Side-chain swaps in a minibinder for a Tequintavirus putative endonuclease

The target is a putative endonuclease from Tequintavirus, possibly a single domain of it.

Target sequence: MGKYKEMDYDLFNHYFYYDETSKTSLRWKVNKGRVRKDTVAGTYYSQGYYIVRLNKECYLVHRVVWLLLHGEIDSNLMIDHIDRNKLNNKGDNLRQVTQAENNKNRPSQYKKKVN

Starting binder sequence: HNNHEDIAEIAELEIIVKILQKIIEILIKIAKFLKKQLKKVKKAGGGKKEAKILEELMEIVYDMLDDLEYRVQKYDRRAEEAEARAREERERRQ

The predicted pose of the binder on its target:
């Protein structure tokens, strides 16, 4: 069982692109409903992250950024913020933790999925 | 526009966005609750009318989320434009 919802690269690459000028590091690639192309994707969530909704599901923006930049993401591993600023989703500030690191940082219960 | 007016505009927009983001968080929680209730009704094997009502409520909540997220994006764009104007004015004076 994955800690996070599976994310399909082709789906996300159709709707989003990475852009360091965006405050979330993410922008919409296409128009979707009321959403306009090239606008900032994602909104602040009170737990200190940006989240984005796609097809009635919520996703962590930093995980979307990782997926877009690397083509894949492990649904069992955390994507960590190197500078500890959870709002800084620039690609050079993100790292996928190792399995060993992920196991050591496991809380007494798994975090709830944002999606 | 002068630099003072742009700074004031940025501050005002930040307040509006913060309020809208809090409302969005509440609506996301409501959507999750409705989704959970819908699963319970379907698992019980009855209540087609109840399931339809929950689905309609979920669509209302998603519609509200789409509108608020659009408004946040609009205000974010205005803030970016005000920041760009303020930066250009500072550079012109140097």
């Amino acid at each position: 069982m994955g800690k996070y919802k599976e994310m399909d690269y082709d789906l996300f690459n159709h709707y989003f692109y990475y852009d360091e000028t965006s405050k979330t590091s993410l922008r919409w690639k296409v128009n979707k409903g009321r959403v306009r192309k090239d606008t900032v994707a994602g909104t602040y969530y009170s737990q200190g992250y940006y989240i984005v909704r796609l097809n009635k599901e919520c996703y962590l923006v930093h995980r979307v950024v990782w997926l877009l930049l690397h083509g894949e993401i492990d649904s069992n591993l955390m994507i960590d913020h190197i500078d500890r600023n959870k709002l800084n989703n620039k690609g050079d500030n993100l790292r996928q933790v190792t399995q060993a690191e992920n196991n050591k940082n496991r809380p007494s219960q798994y975090k709830k999925k944002v999606n | 526009h002068n630099n003072h007016e742009d700074i004031a505009e940025i501050a005002e927009l930040e307040i509006i966005v913060k309020i809208l983001q809090k409302i969005i968080e509440i609506l996301i929680k409501i959507a999750k609750f409705l989704k959970k209730q819908l699963k319970k009704v379907k698992k019980a094997g009855g209540g087609k009318k109840e399931a339809k009502i929950l689905e309609e409520l979920m669509e209302i909540v998603y519609d509200m989320l789409d509108d608020l997220e659009y408004r946040v994006q609009k205000y974010d764009r205005r803030a970016e434009e005000a920041e760009a104007r303020a930066r250009e004015e500072r550079e012109r004076r140097q």

Every structure and outcome here is a computed prediction, not a measurement.

Problem. The starting binder is our first parent. Does swapping its leucine 65 to isoleucine make it a worse binder?

Solution. Yes, it is predicted to bind worse. Leu65, on the binder's second helix, rests against target Arg53, and the mutant cannot be placed reliably. Isoleucine branches closer to the backbone, so shape probably matters here as well as hydrophobicity.

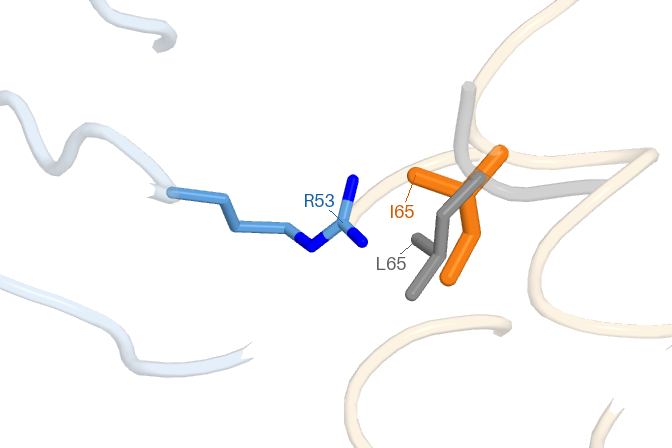
Leucine 65 to isoleucine beside target Arg53, with the old side chain gray, the new one orange and the target blue. Throughout, dashed lines are the polar contacts of just the one model drawn; the discussion ignores those that don't recur across predictions.

Problem. Is predicted binding preserved on swapping binder aspartate 63 to serine and aspartate 66 to threonine?

Solution. No, predicted binding falls sharply, with no dependable pose. In the parent, Asp63 only grazes target Arg34, while Asp66 forms a salt bridge with target Arg53. Losing that bridge is the likelier cause, but the swaps are not tested separately.

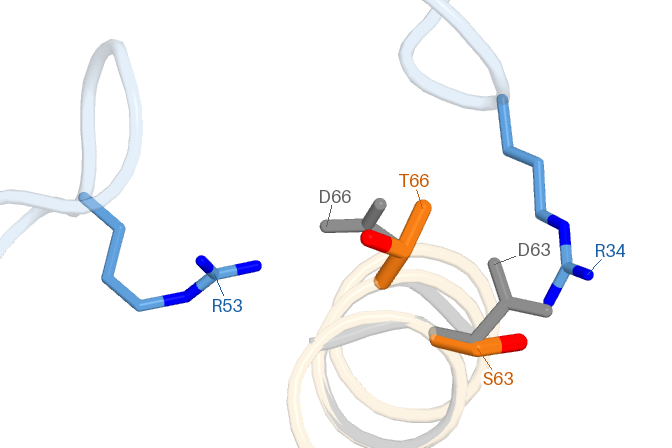
Aspartate 63 to serine and aspartate 66 to threonine, laid onto the parent's pose near target Arg34 and Arg53.

Problem. Is binder tyrosine 62 to glycine expected to bind less well than the parent?

Solution. No, comparable binding is predicted. Tyr62 lies against target Lys56, whereas glycine merely brushes Lys56 and Arg53. Binder Glu69 also loses its salt bridge to target Arg53. The ring appears dispensable, and we keep the parent.

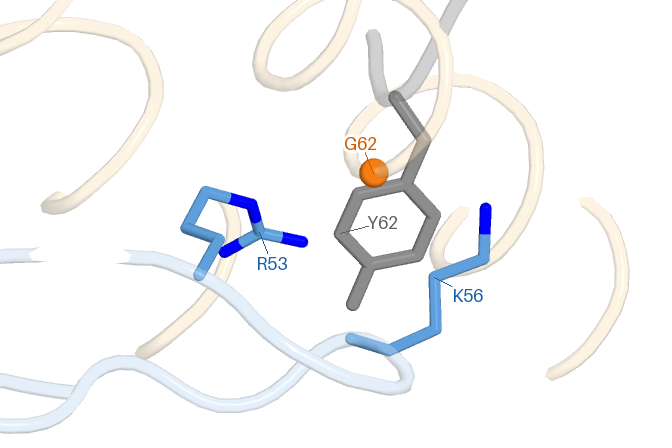
Tyrosine 62 to glycine, with target Arg53 and Lys56.

Problem. Is the binder worse after swapping glutamate 69 to alanine?

Solution. Yes, far worse in the prediction, and its placement becomes uncertain. Glu69 both lies along target Arg53 and pairs with its charge, and alanine can replace neither role. Since the previous mutant tolerates losing the bridge, the side chain's bulk may count too.

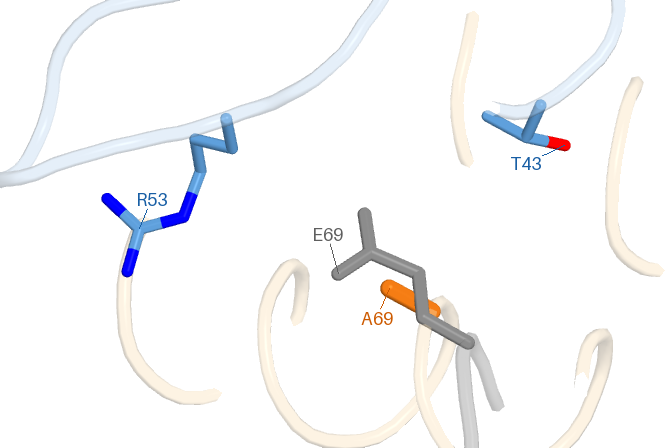
Glutamate 69 to alanine, with target Thr43 and Arg53.

Problem. Is modelled binding preserved with binder tyrosine 62 to tryptophan?

Solution. Yes, predicted binding is essentially preserved. The larger ring covers target Arg53 as well as Lys56, and binder Ile28 gains contact with target Tyr45. With glycine and tryptophan both matching tyrosine, size seems unimportant here. The parent stays.

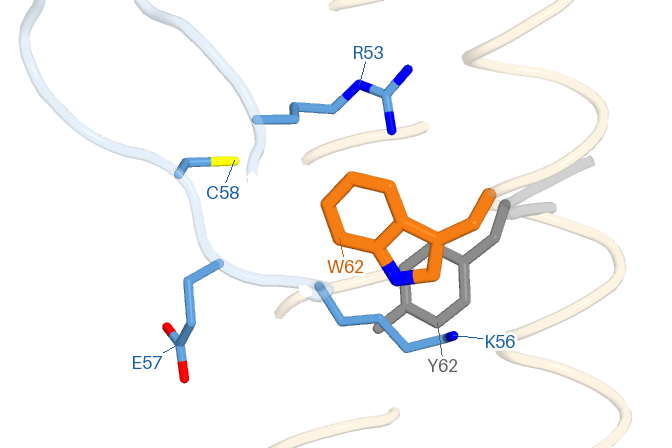
Tyrosine 62 to tryptophan, with target Arg53, Lys56, Glu57 and Cys58.

Problem. Is binder tyrosine 62 to aspartate expected to weaken binding?

Solution. No, better binding is expected. Asp62 keeps the contact with target Lys56 and adds a salt bridge and a backbone hydrogen bond with target Arg53. Elsewhere, binder Ile28 meets target Tyr45, and binder Glu25 loses its bond to the target's Ser46 side chain. Negative charge, which the other residues tried here lack, plausibly suits this basic patch. This mutant becomes the parent.

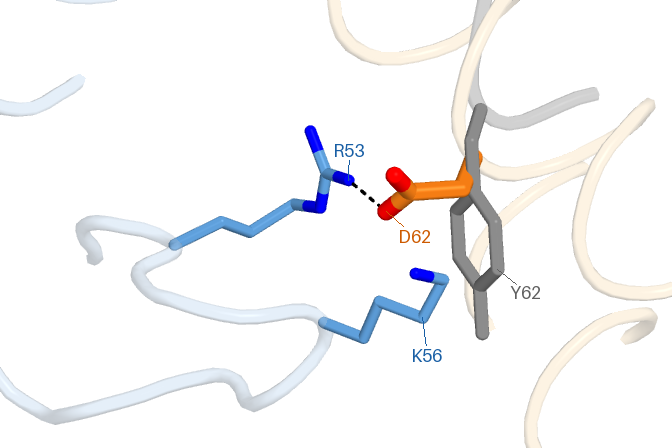
Tyrosine 62 to aspartate, with target Arg53 and Lys56.

Problem. Does binder leucine 57 to methionine give a worse binder than this new parent?

Solution. No, it is modelled to bind about the same. Neither hydrophobic side chain makes lasting contact with the target from this spot on the second helix. We keep leucine.

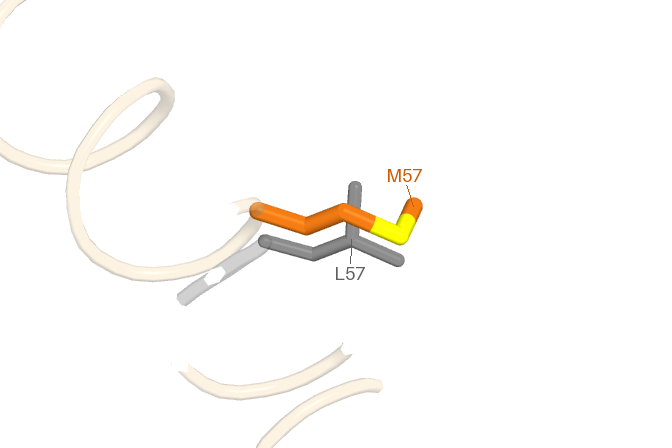
Leucine 57 to methionine, with no target residue close enough to draw.

Problem. Is computed binding preserved on swapping binder glutamate 25 to arginine?

Solution. No, predicted binding is reduced. Glu25, on the first helix, touches target Tyr45 and Ser46 and hydrogen bonds to the Ser46 backbone. Arginine retains only the Tyr45 contact, perhaps because its long, positive side chain cannot accept a hydrogen bond.

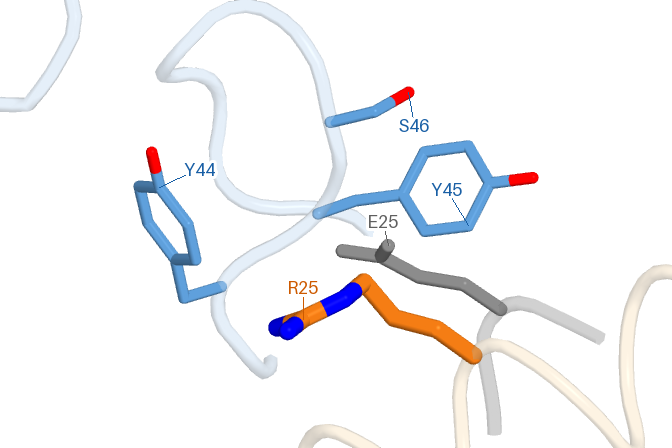
Glutamate 25 to arginine, with target Tyr44, Tyr45 and Ser46.

Problem. Is weaker binding predicted for binder aspartate 67 to glutamate?

Solution. No, comparable binding is expected. Both acids form a salt bridge with target Arg34, and the longer glutamate also leans against it. A flexible loop arginine can probably accommodate either length. The parent is unchanged.

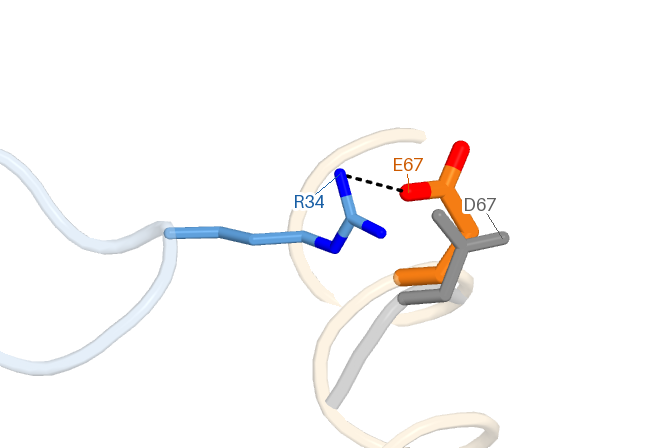
Aspartate 67 to glutamate, with target Arg34.

Problem. Is the binder worse after swapping isoleucine 28 to alanine and lysine 32 to glutamine?

Solution. Yes, it is predicted to bind worse, with no reliable placement. In the parent's first helix, Ile28 nestles against target Tyr45 and Cys58, while Lys32 just skims Tyr45. Lost hydrophobic contact is a reasonable suspect, though we cannot separate the swaps.

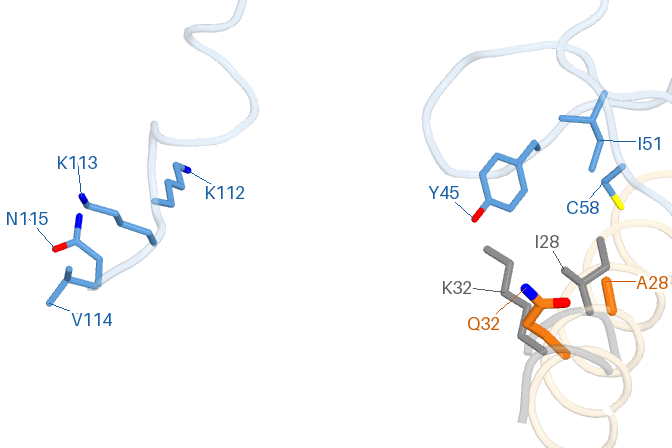
Isoleucine 28 to alanine and lysine 32 to glutamine, with target Tyr45, Ile51, Cys58 and Lys112 through Asn115.

Problem. Is modelled binding preserved with binder glutamate 59 to glutamine and glutamine 73 to asparagine?

Solution. It is preserved and improved in the prediction. Position 59 trades a salt bridge with target Lys56 for a hydrogen bond. The shorter Asn73 keeps glutamine's hydrogen bonds to target Thr39 and the Val40 backbone. These contacts do not explain the gain, and neither swap can take the credit alone. Both go into the new parent.

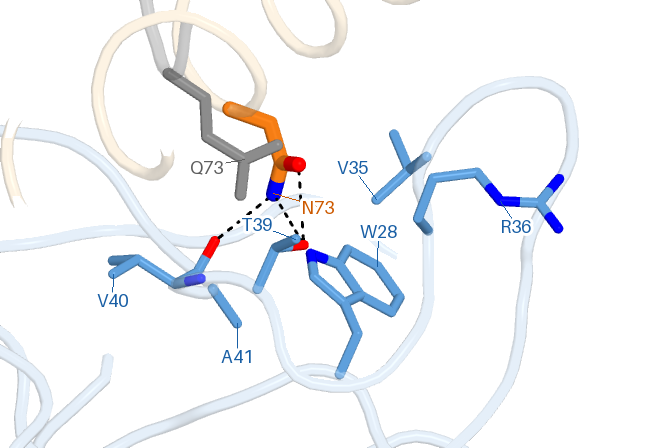
Glutamine 73 to asparagine, with target Trp28, Val35, Arg36, Thr39, Val40 and Ala41.

Problem. Is weaker binding expected from binder isoleucine 28 to proline together with glutamate 80 to glutamine?

Solution. Yes, much weaker binding is predicted, and the pose is uncertain. Ile28 contacts target Tyr45 and Cys58, and proline tends to disrupt a helix. Neutral glutamine cannot keep Glu80's salt bridge to target Arg27. Either change could be responsible.

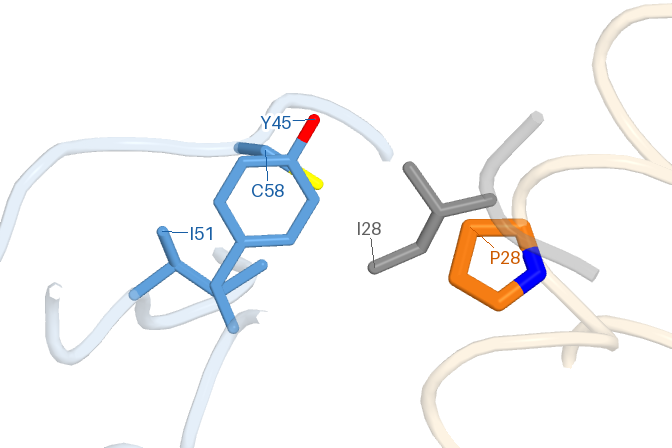
Isoleucine 28 to proline, with target Tyr45, Ile51 and Cys58.

Problem. Does swapping asparagine 3 to isoleucine make the binder worse?

Solution. No, predicted binding is about the same. Neither residue engages the target from the start of the first helix. Binder Asn73 picks up a contact with target Val35, without evident benefit, and the parent stands.

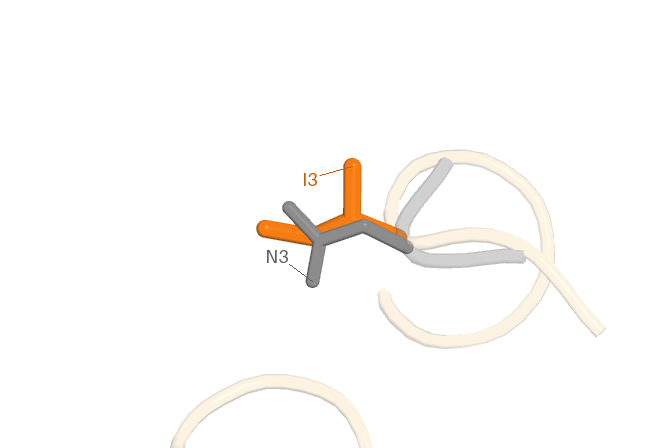
Asparagine 3 to isoleucine, with no target residue close enough to draw.

Problem. Is predicted binding preserved with binder glutamate 69 to arginine?

Solution. No, computed binding drops steeply, and the mutant has no trustworthy pose. Glu69 lies against target Arg53 in a salt bridge, so the swap probably turns attraction into repulsion.

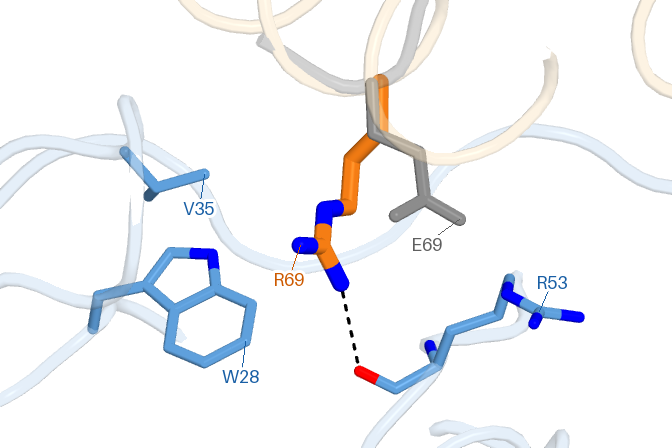
Glutamate 69 to arginine, with target Trp28, Val35 and Arg53.

Problem. Is binder glutamate 69 to tryptophan expected to bind less well than the parent?

Solution. Yes, weaker binding is predicted. The ring spreads over target Thr43, Ile51, Val52, Arg53 and Cys58, but the salt bridge is gone. Binder Gln59 and Asp62 also lose their hydrogen bond and packing, respectively, with target Lys56, and binder Asn73 loses its bond to the target's Val40 backbone. Bulk may explain why the loss is milder than with alanine, yet the site seems to want both fit and negative charge.

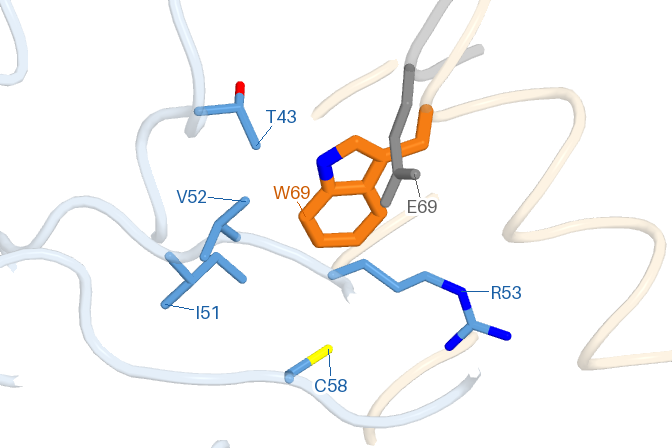
Glutamate 69 to tryptophan, with target Thr43, Ile51, Val52, Arg53 and Cys58.

Problem. Is the binder worse after swapping asparagine 73 to aspartate and arginine 77 to lysine?

Solution. No, it is predicted to bind about the same. Asp73 gives up the hydrogen bonds to target Thr39 and Val40, while Lys77, like arginine, hardly reaches Thr39. Binder Glu69 also stops lying against target Arg53. The contacts do not explain why these losses cost so little. We keep the parent.

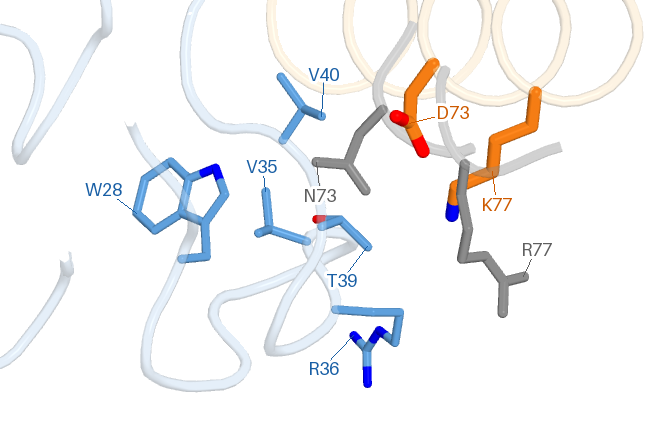
Asparagine 73 to aspartate and arginine 77 to lysine, with target Trp28, Val35, Arg36, Thr39 and Val40.

Problem. Is computed binding preserved with binder glutamine 21 to alanine?

Solution. Yes, and predicted binding is greatly improved. Gln21, on the first helix, hydrogen bonds to target Thr43 and rests against target Tyr44. Alanine keeps only the Tyr44 contact, while binder Val72 now meets Thr43. The small, helix-favoring residue may let the binder settle closer, outweighing the lost bond. This mutant becomes the parent.

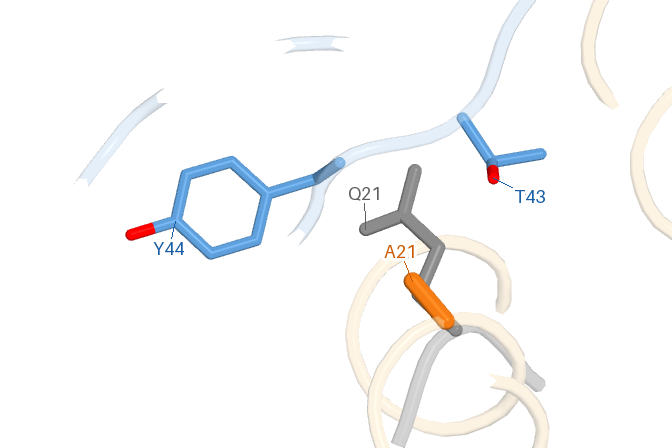
Glutamine 21 to alanine, with target Thr43 and Tyr44.

Problem. Is binder isoleucine 15 to alanine predicted to weaken binding?

Solution. No, similar binding is expected. This also trims the first helix, but neither residue makes sustained contact with the target. We retain isoleucine.

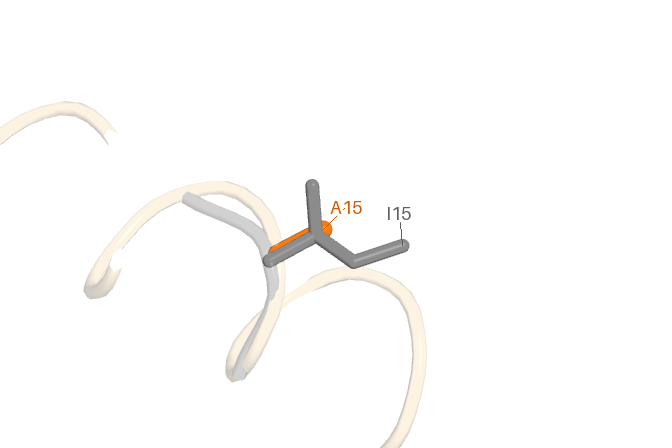
Isoleucine 15 to alanine, with no target residue close enough to draw.

Problem. Does binder glutamate 25 to serine give a worse binder?

Solution. No, it is modelled to bind about the same. In this parent, Glu25 again bonds to both the side chain and backbone of target Ser46. Serine keeps the backbone bond and the contact with target Tyr45. Arginine loses that bond and fares worse, suggesting that it matters more than negative charge. The parent stays.

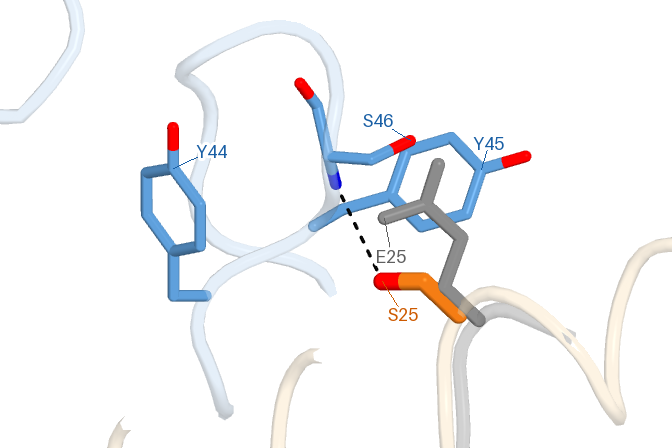
Glutamate 25 to serine, with target Tyr44, Tyr45 and Ser46.

The best design carries glutamine 21 to alanine, glutamate 59 to glutamine, tyrosine 62 to aspartate and glutamine 73 to asparagine. It is predicted to bind far better than the starting binder, with a confidently modelled interface.

Final binder sequence: HNNHEDIAEIAELEIIVKILAKIIEILIKIAKFLKKQLKKVKKAGGGKKEAKILEELMQIVDDMLDDLEYRVNKYDRRAEEAEARAREERERRQ

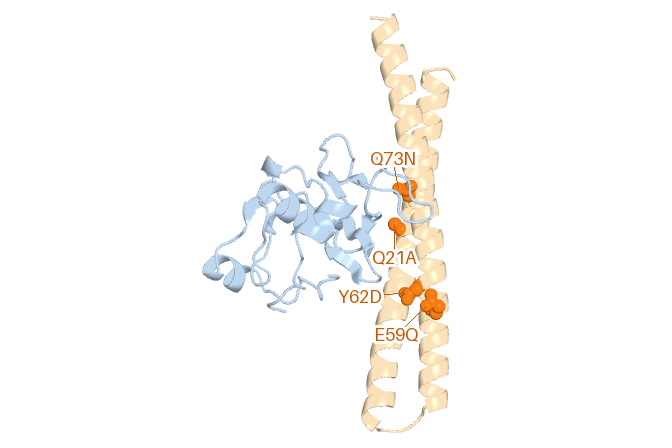
The final complex, with the target pale blue, the binder pale orange and the side chains that differ from the start as orange spheres.

What does this target want? Above all, the predictions favor acids around target Arg53, at binder positions 62, 69 and probably 66, with leucine alongside at 65. Binder Asp67, Asp76, Glu80 and Lys35 add salt bridges to target Arg34, Lys23, Arg27 and Glu57, respectively, though their individual worth is untested. Neutral amides at binder 59 and 73 are favored as a pair.

On the binder's first helix, the predictions favor small alanine at 21 against target Tyr44, a hydrogen-bonding partner for the target's Ser46 backbone at 25, and probably hydrophobic isoleucine at 28. They argue against arginine at 25, isoleucine at 65 and giving up the acid at 69, even for a ring that touches more of the target. Proline within the helix is also best avoided, though it is never tested alone.